Q: The target is a DUF4102 domain-containing protein from Gammaproteobacteria, possibly just one domain of it: MKLCARQVAASRPMVTPYKMTDGGGLYLEVNTNGSKAWRMKYRFGGKEKRLSFGMYPLVSLADAPIIFRRVSHEYIYGSKKY

The starting nanobody, numbered sequentially along the chain: QVQLQESGGGLVQAGSSLRLACAATGSDFSKYNMGWYRQAPGKQRGMVAIIYVVGFIQYADSVKGRFTISRDNAKNTVYLQMNSLKPEDTATYYCHALLFEEEDEGAPAPDYWGQGTQVTVSS

The predicted pose of the binder on its target:
């Protein structure tokens, strides 16, 4: 299920943070102050962790899936060598 | 908490080069995606370049081939080498740090901005 430009542009802050999924584990998190961050959640060692890829609209809807696939693949399959 | 301080801005002629630096203090710099953003008067702040913790780099199309972002974790500093400057590059340039990975849910992703440094490119 993929986000479209209209959905993202229409998103507004609410009383609690919420997520808009783009599929494959990528989502846009809309916070109460109106900030929108591209994020993913994964589990490692029995713990849930969250990655952040950048802020919308500074990182665009067109670019976010590309960054997500490149960065998350390198980080998770590269086994966090850093 | 991270504190960011930009330097290296100034007034230059078109075609010149400048090197911006952003020194980070207060946290482990290697855990942050670092970026440069710029804002001209009356315009929205826009992405210039981002360097991710894993080493992947993204540039805005308008600066590809002219600007280079790099980081030096030993000095807790990120740089922006700006070549072939154009008048449309005139802006306040801001350093940005975004925590790449965290365990807590519900809080906004921790991010921090510098105060900005002015770059003015005359024709």
């Amino acid at each position: 299920m993929k986000l479209c430009a209209r959905q993202v542009a229409a998103s507004r802050p609410m009383v609690t943070p919420y997520k808009m999924t783009d599929g494959g584990g990528l989502y846009l998190e809309v916070n109460t102050n109106g900030s929108k961050a591209w994020r993913m959640k994964y589990r490692f060692g029995g713990k849930e962790k969250r990655l952040s890829f950048g802020m919308y609209p500074l990182v665009s809807l067109a670019d976010a899936p590309i960054i997500f696939r490149r960065v998350s693949h390198e980080y998770i399959y590269g086994s966090k060598k850093y | 908490q991270v504190q960011l301080q930009e330097s290296g801005g100034g007034l230059v002629q078109a075609g010149s080069s400048l090197r911006l630096a952003c020194a980070a203090t207060g946290s482990d710099f290697s855990k942050y995606n670092m970026g440069w953003y710029r804002q001209a008067p009356g315009k929205q702040r826009g992405m210039v370049a981002i360097i991710y913790v894993v080493g992947f780099i993204q540039y805005a199309d308008s600066v590809k081939g002219r600007f280079t972002i790099s980081r030096d974790n030993a000095k807790n500093t990120v740089y922006l080498q700006m070549n072939s400057l154009k008048p449309e590059d005139t802006a306040t340039y801001y350093c940005h740090a975004l925590l790449f990975e965290e365990e807590d849910e519900g809080a906004p992703a921790p991010d921090y901005w510098g105060q900005g440094t002015q770059v003015t490119v005359s024709s």

A: Every effect described here is computed from predicted structures of the interface, rather than measured.

Q: The binder's A109, in CDR3, only grazes target R39 and S52. Where is the A109L variant predicted to land relative to the starting design?

A: Below it, so the start remains the baseline. Leucine does rest against R39 and S52, but over in CDR2, binder Y52 loses its hydrogen bond to the backbone of target F53, and binder Y52 and V54 both lose contact with target V71. The larger side chain may gain its local contact by nudging the rest of the binder out of place.

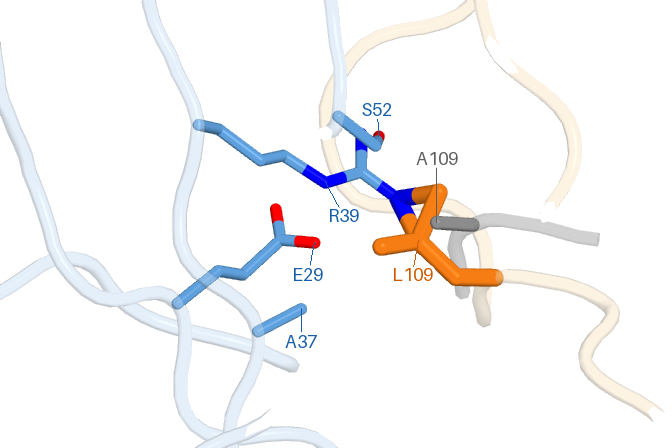
A109L near target A37, R39 and S52, with the old side chain gray, the new one orange and target residues blue. Here and below, any dashes link polar atoms that lie close in one sampled model; the text follows the consensus of the predictions, so the two can differ.

Q: Binder V54, in CDR2, lies against V71, E74 and Y75 on a target helix, while D111, in CDR3, has no steady partner. Is predicted binding lost with V54T/D111H?

A: No, it's gained, and this becomes the baseline. T54 hydrogen-bonds to target E74 and still touches E74 and Y75, while H111 settles against target M55. Threonine offers a hydroxyl to the acid in roughly valine's shape, and histidine's ring plausibly suits methionine better than a carboxylate does. Because the swaps come together, neither can take the credit alone.

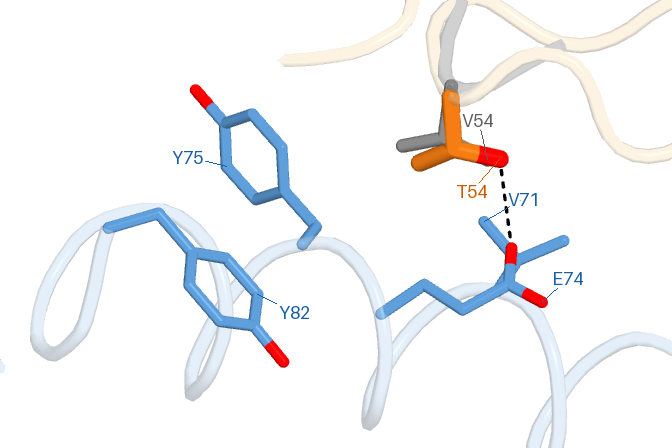
V54T beside target V71, E74 and Y75.

Q: Binder Y52 touches target F53, I67 and V71 and hydrogen-bonds to the F53 backbone. Binder F100, in CDR3, touches target L51, V71 and Y75 and pairs backbone to backbone with S52. What would you expect Y52L/F100N to do to binding strength?

A: Probably weaken it greatly, so the baseline stays. The prediction finds no reliable binding position, leaving no new contacts to describe. Removing two aromatic rings from a largely hydrophobic surface is a likely cause, though this variant cannot apportion the blame.

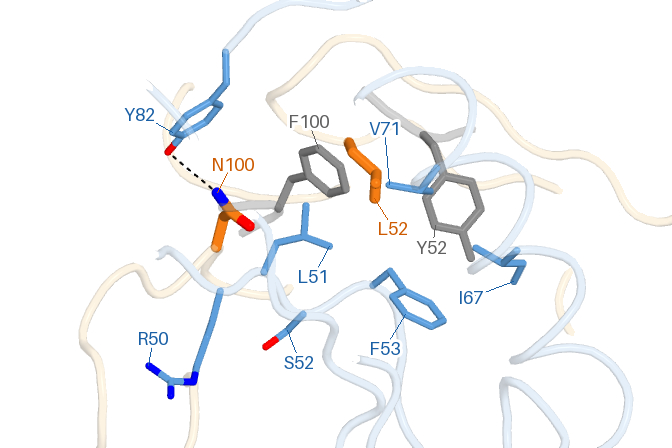
Y52L/F100N, with target L51, S52, F53, I67 and V71.

Q: Take F100M alone, replacing that same ring against target L51, V71 and Y75. Where does it land in the predictions?

A: Above the baseline, which it replaces. Methionine keeps L51, Y75 and the backbone bond with S52, though it gives up V71. Nearby, binder V53 reaches target Y75, binder L98 reaches target F53, and binder Q58 hydrogen-bonds to target D63. The hydrogen bonds from binder T54 to target E74 and binder E101 to target Y75 drop out. A flexible hydrophobic chain may let the neighbouring residues seat more closely than the rigid ring does.

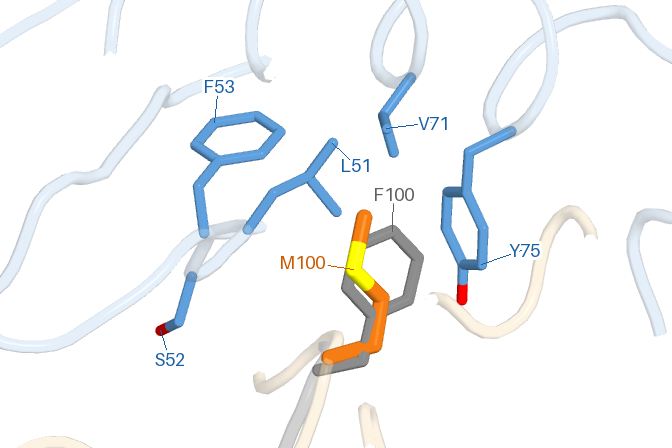
F100M among target L51, S52, F53, V71 and Y75.

Q: Binder Y52 has both its hydrogen bond to target F53 and its contacts with F53, I67 and V71. Is modelled binding lost with Y52F?

A: No, it's preserved, and the baseline keeps its tyrosine. Phenylalanine has no hydroxyl to make the bond, but it touches the same three target residues. That suggests the ring does most of the work here.

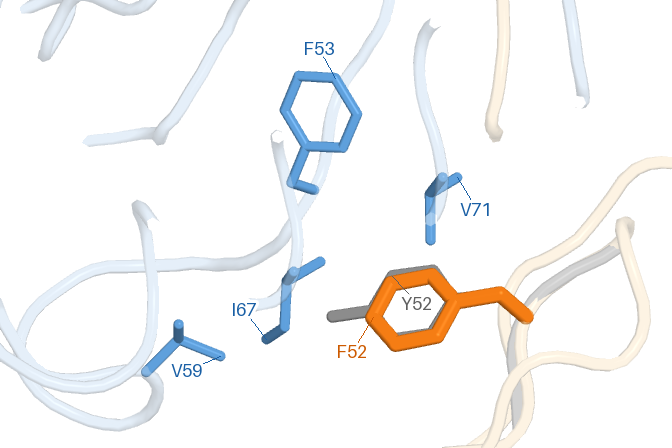
Y52F next to target F53, I67 and V71.

Q: In the current baseline, binder A109 sits only loosely against target A37, R39 and S52. What is A109P expected to do to binding, if anything?

A: Probably strengthen it, and the swap is carried forward. Proline fits against all three and adds target M55. Its compact ring seems to fill the space without leucine's reach, and its restricted backbone may also steady CDR3.

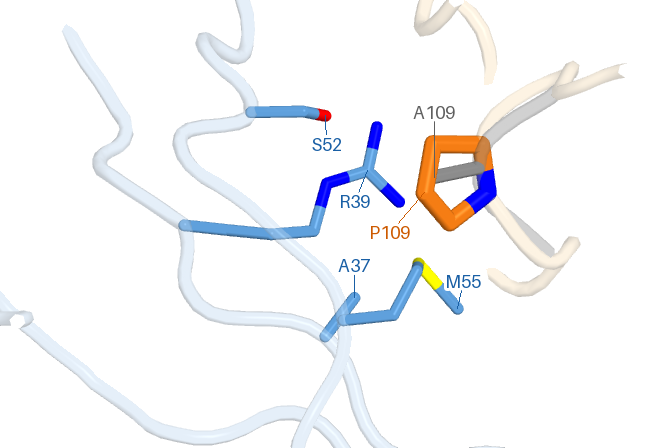
A109P with target A37, R39, S52 and M55.

Q: Binder F56, in CDR2, covers target I67, R70 and V71, and binder L99, in CDR3, just brushes target S52. Where is F56I/L99G predicted to fall relative to the baseline?

A: Far below it, with no dependable placement on the target, so neither swap is kept. Isoleucine may cover the helix less well than a flat ring, and glycine may loosen CDR3 beside the contacts made by binder L98 and M100. Either or both could be responsible.

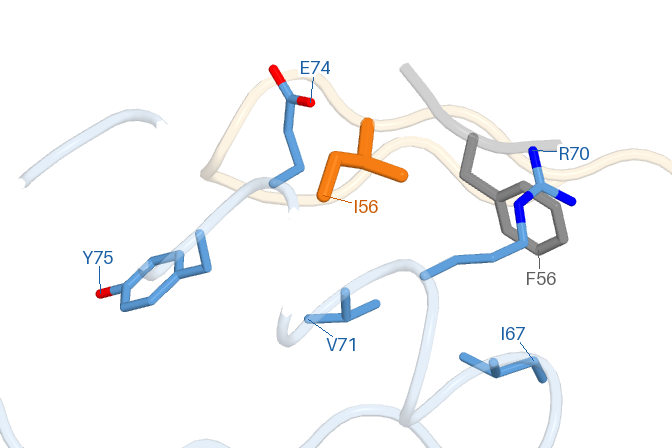
F56I by target I67, R70 and V71.

Q: Binder N33, in CDR1, hydrogen-bonds to the backbone of target S52. Is predicted binding lost with N33Y?

A: Yes, it declines sharply, and the baseline stands. Tyrosine leans on target F53 and G54 but lacks the bond to S52. Binder Y52 loses both its bond and its packing with F53, and framework R45 leaves target L58. New contacts from binder L98 to target M55 and from the binder G106 backbone to target N31 don't compensate. The ring probably crowds a spot suited to a short polar group.

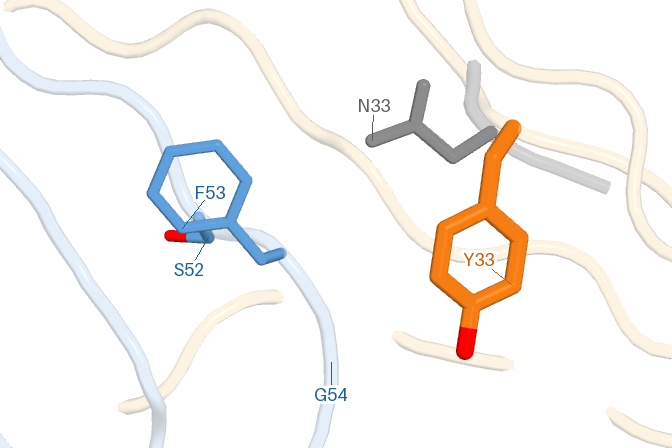
N33Y alongside target S52, F53 and G54.

Q: Binder E103, in CDR3, forms a salt bridge with target K49. What would you expect E103R to do to binding strength?

A: Probably weaken it a great deal, so it is dropped. The salt bridge goes, and R103 instead makes backbone hydrogen bonds with target R39 and R50. Farther away, binder N33 switches its bond from target S52 to F53, binder Y52 loses its bond to F53, and binder R45 loses target L58. A positive charge is likely unwelcome near the target's K47, K49 and R50, and the disturbance appears to spread.

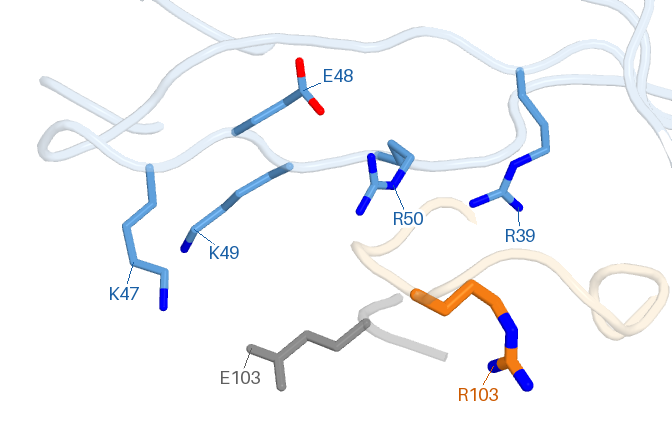
E103R near target R39, K47, K49 and R50.

Q: Binder F56 rests on target I67, R70 and V71. Where does the modelling put F56Y relative to the baseline?

A: On par, so phenylalanine stays. Tyrosine touches the same three residues, and its hydroxyl finds no partner on the target. Either ring seems adequate for covering this part of the helix.

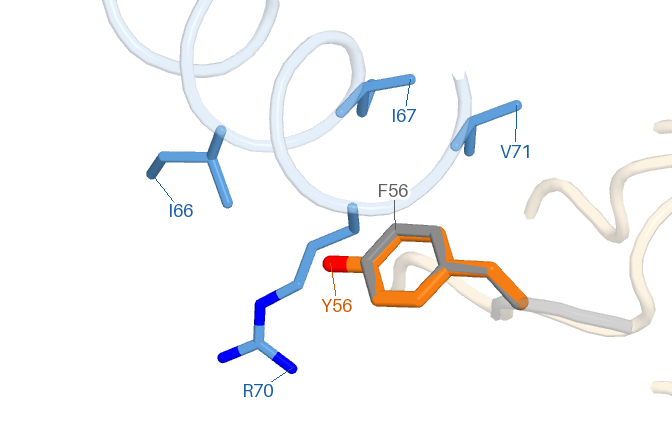
F56Y against target I66, I67, R70 and V71.

Q: Binder G106, in CDR3, has only slight contact with target P17 and N31. Is computed binding lost with G106A?

A: No, it's preserved, and the baseline is unchanged. The A106 backbone hydrogen-bonds to target R39, and binder E105 no longer sits close to the like-charged target E48. Both sound helpful, so the contacts don't explain the lack of a gain.

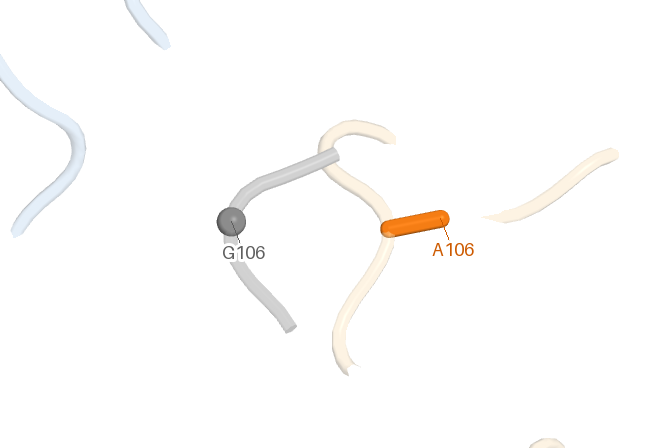
G106A, with the old binder laid onto the new pose and no target residue close enough to be drawn.

Q: Next door, binder A107 hydrogen-bonds through its backbone to target R39. What is A107G expected to do to binding?

A: Probably nothing much, so alanine stays. Glycine keeps that bond, which needs no side chain. The backbones of binder D104 and G106 gain bonds to target R50, while binder E105 loses its packing and salt bridge there. The loop appears to trade one way of holding R50 for another.

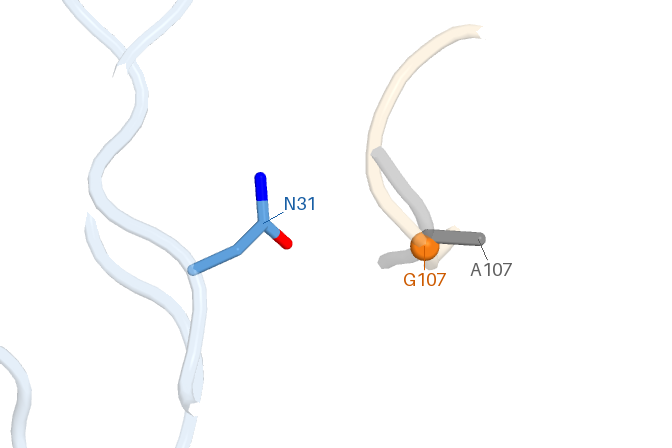
A107G near target N31.

Q: Binder E102, in CDR3, has a salt bridge with target R39 and a backbone pairing with R50, and binder G106 skims target P17 and N31. Where is E102F/G106R predicted to land?

A: Below the baseline, which stays. F102 keeps the R50 pairing but has only a backbone bond to R39, and R106 remains barely in contact. Binder E101 loses its bond to target Y42 and its contact with K49, and binder E103 loses its K49 salt bridge, although binder E105 gains one with target K19. Removing an acid and adding a base probably suits this positive surface poorly, but the two effects can't be separated.

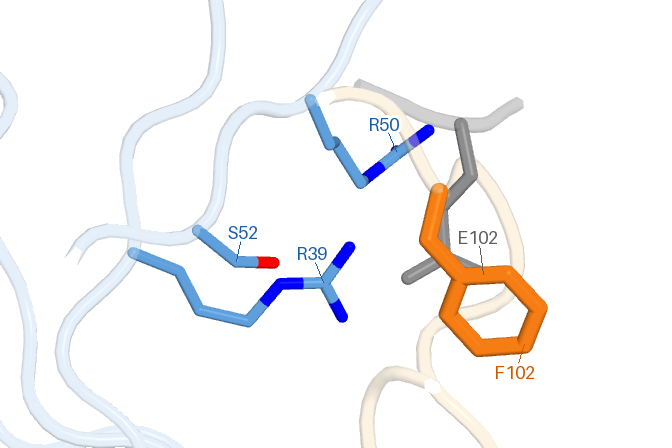
E102F with target R39, R50 and S52.

Q: Now take Y52L alone, where the binder's tyrosine bonds to target F53 and touches F53, I67 and V71. Is predicted binding lost?

A: Yes, it declines steeply, and tyrosine stays. Leucine retains only V71. Binder I50 picks up target I67 and binder E105 pairs with target K19, but binder T54 loses target E74. Since phenylalanine is tolerated here, the likely problem is the missing ring, which spans the target's strand and helix. This swap could by itself account for much of the drop with Y52L/F100N.

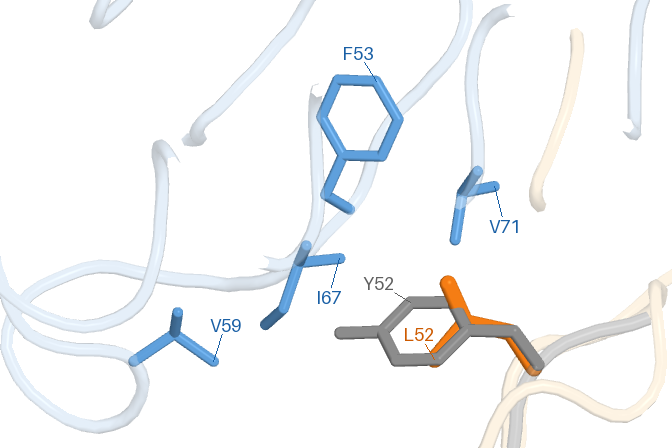
Y52L by target F53, V59, I67 and V71.

Q: Back at binder N33, with its hydrogen bond to the target S52 backbone, what would you expect N33Q to do to binding strength?

A: Probably weaken it, so asparagine is retained. Glutamine makes the same bond, but binder L98 loses target F53, while binder E101 gains contact with target Y42 and binder E103 a salt bridge with target K47. Those changes don't clearly explain the decline. Taken with N33Y, it suggests there is little room for anything longer than asparagine.

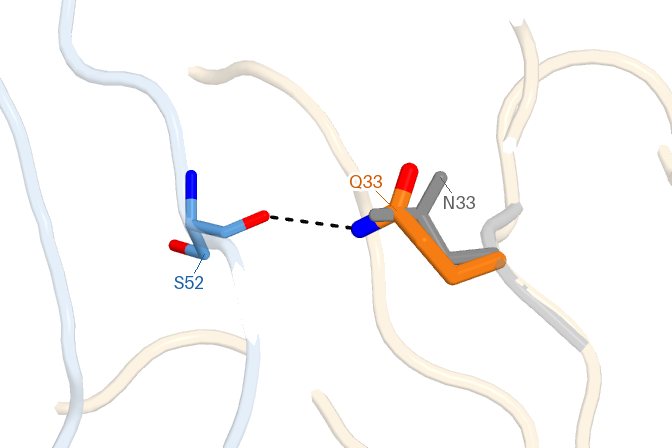
N33Q beside target S52.

Q: Binder D104, in CDR3, hardly reaches target R50. Where does the D104Y variant sit in the predictions?

A: Level with the baseline, which is kept. Tyrosine makes equally little contact with R50. This side chain seems to lie outside the working interface, so even losing its charge matters little.

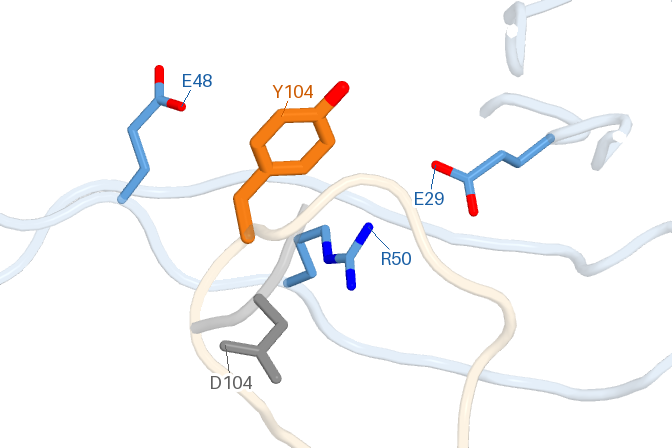
D104Y near target E29, E48 and R50.

Q: Binder P109 nestles against target A37, R39, S52 and M55. Is modelled binding lost with P109F?

A: Yes, it declines, and proline stays. Phenylalanine touches the same residues, but binder A107 loses its backbone bond to target R39 and binder E105 loses its hold on target R50. Binder E103 gains a salt bridge with target K47, evidently without making up the difference. As with leucine, a bulky side chain here seems to disrupt contacts elsewhere.

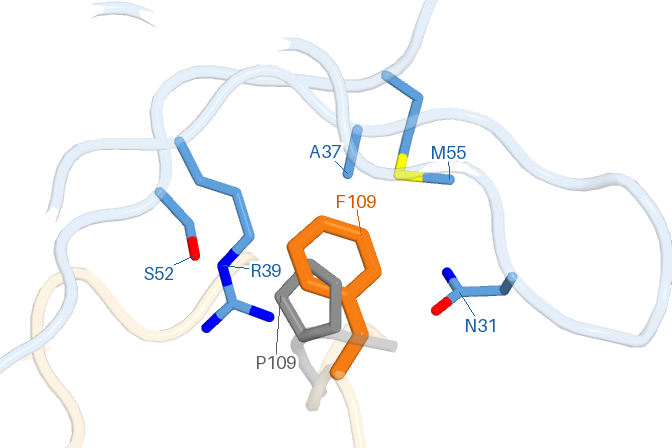
P109F among target A37, R39, S52 and M55.

Q: Which design comes out best overall?

A: The one carrying V54T/F100M/A109P/D111H. It is predicted to bind far better than the start, with a confidently modelled interface.

Its sequence is: QVQLQESGGGLVQAGSSLRLACAATGSDFSKYNMGWYRQAPGKQRGMVAIIYVTGFIQYADSVKGRFTISRDNAKNTVYLQMNSLKPEDTATYYCHALLMEEEDEGAPPPHYWGQGTQVTVSS

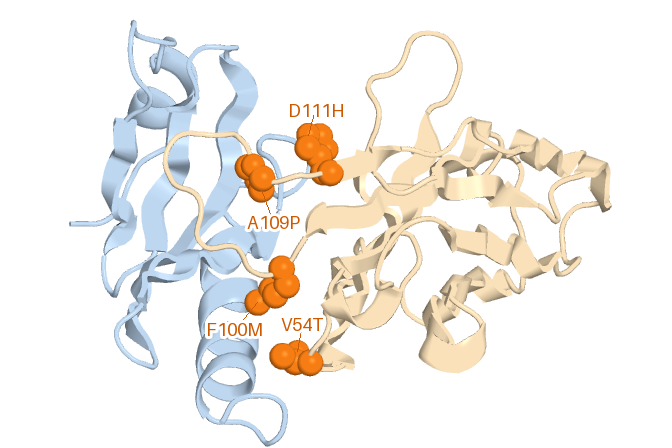
The final complex, with the target pale blue, the binder pale orange and side chains that differ from the start as orange spheres.

Q: What does this target want from a binder?

A: The predictions favor hydrophobic cover for target L51, F53, I67, V71 and Y75. That means an aromatic ring at binder 52, either phenylalanine or tyrosine at 56, and methionine over phenylalanine at 100. Along the target's strand, they favor short, polar N33 and backbone bonds from binder 100 and 102 to target S52 and R50.

They also favor an acidic CDR3, with binder E101, E102, E103 and E105 meeting target K81, R39, K49 and R50, respectively. Compact proline suits binder 109, and T54 and H111 are favored as a pair. Framework Y37, R45 and W113 complete the interface at target L58.

Binder positions 104, 106 and 107 tolerate the single swaps tried, without benefit. The changes to avoid are leucine at 52, larger residues at 33, bulk at 109, a positive charge at 103, and the pairs F56I/L99G and E102F/G106R.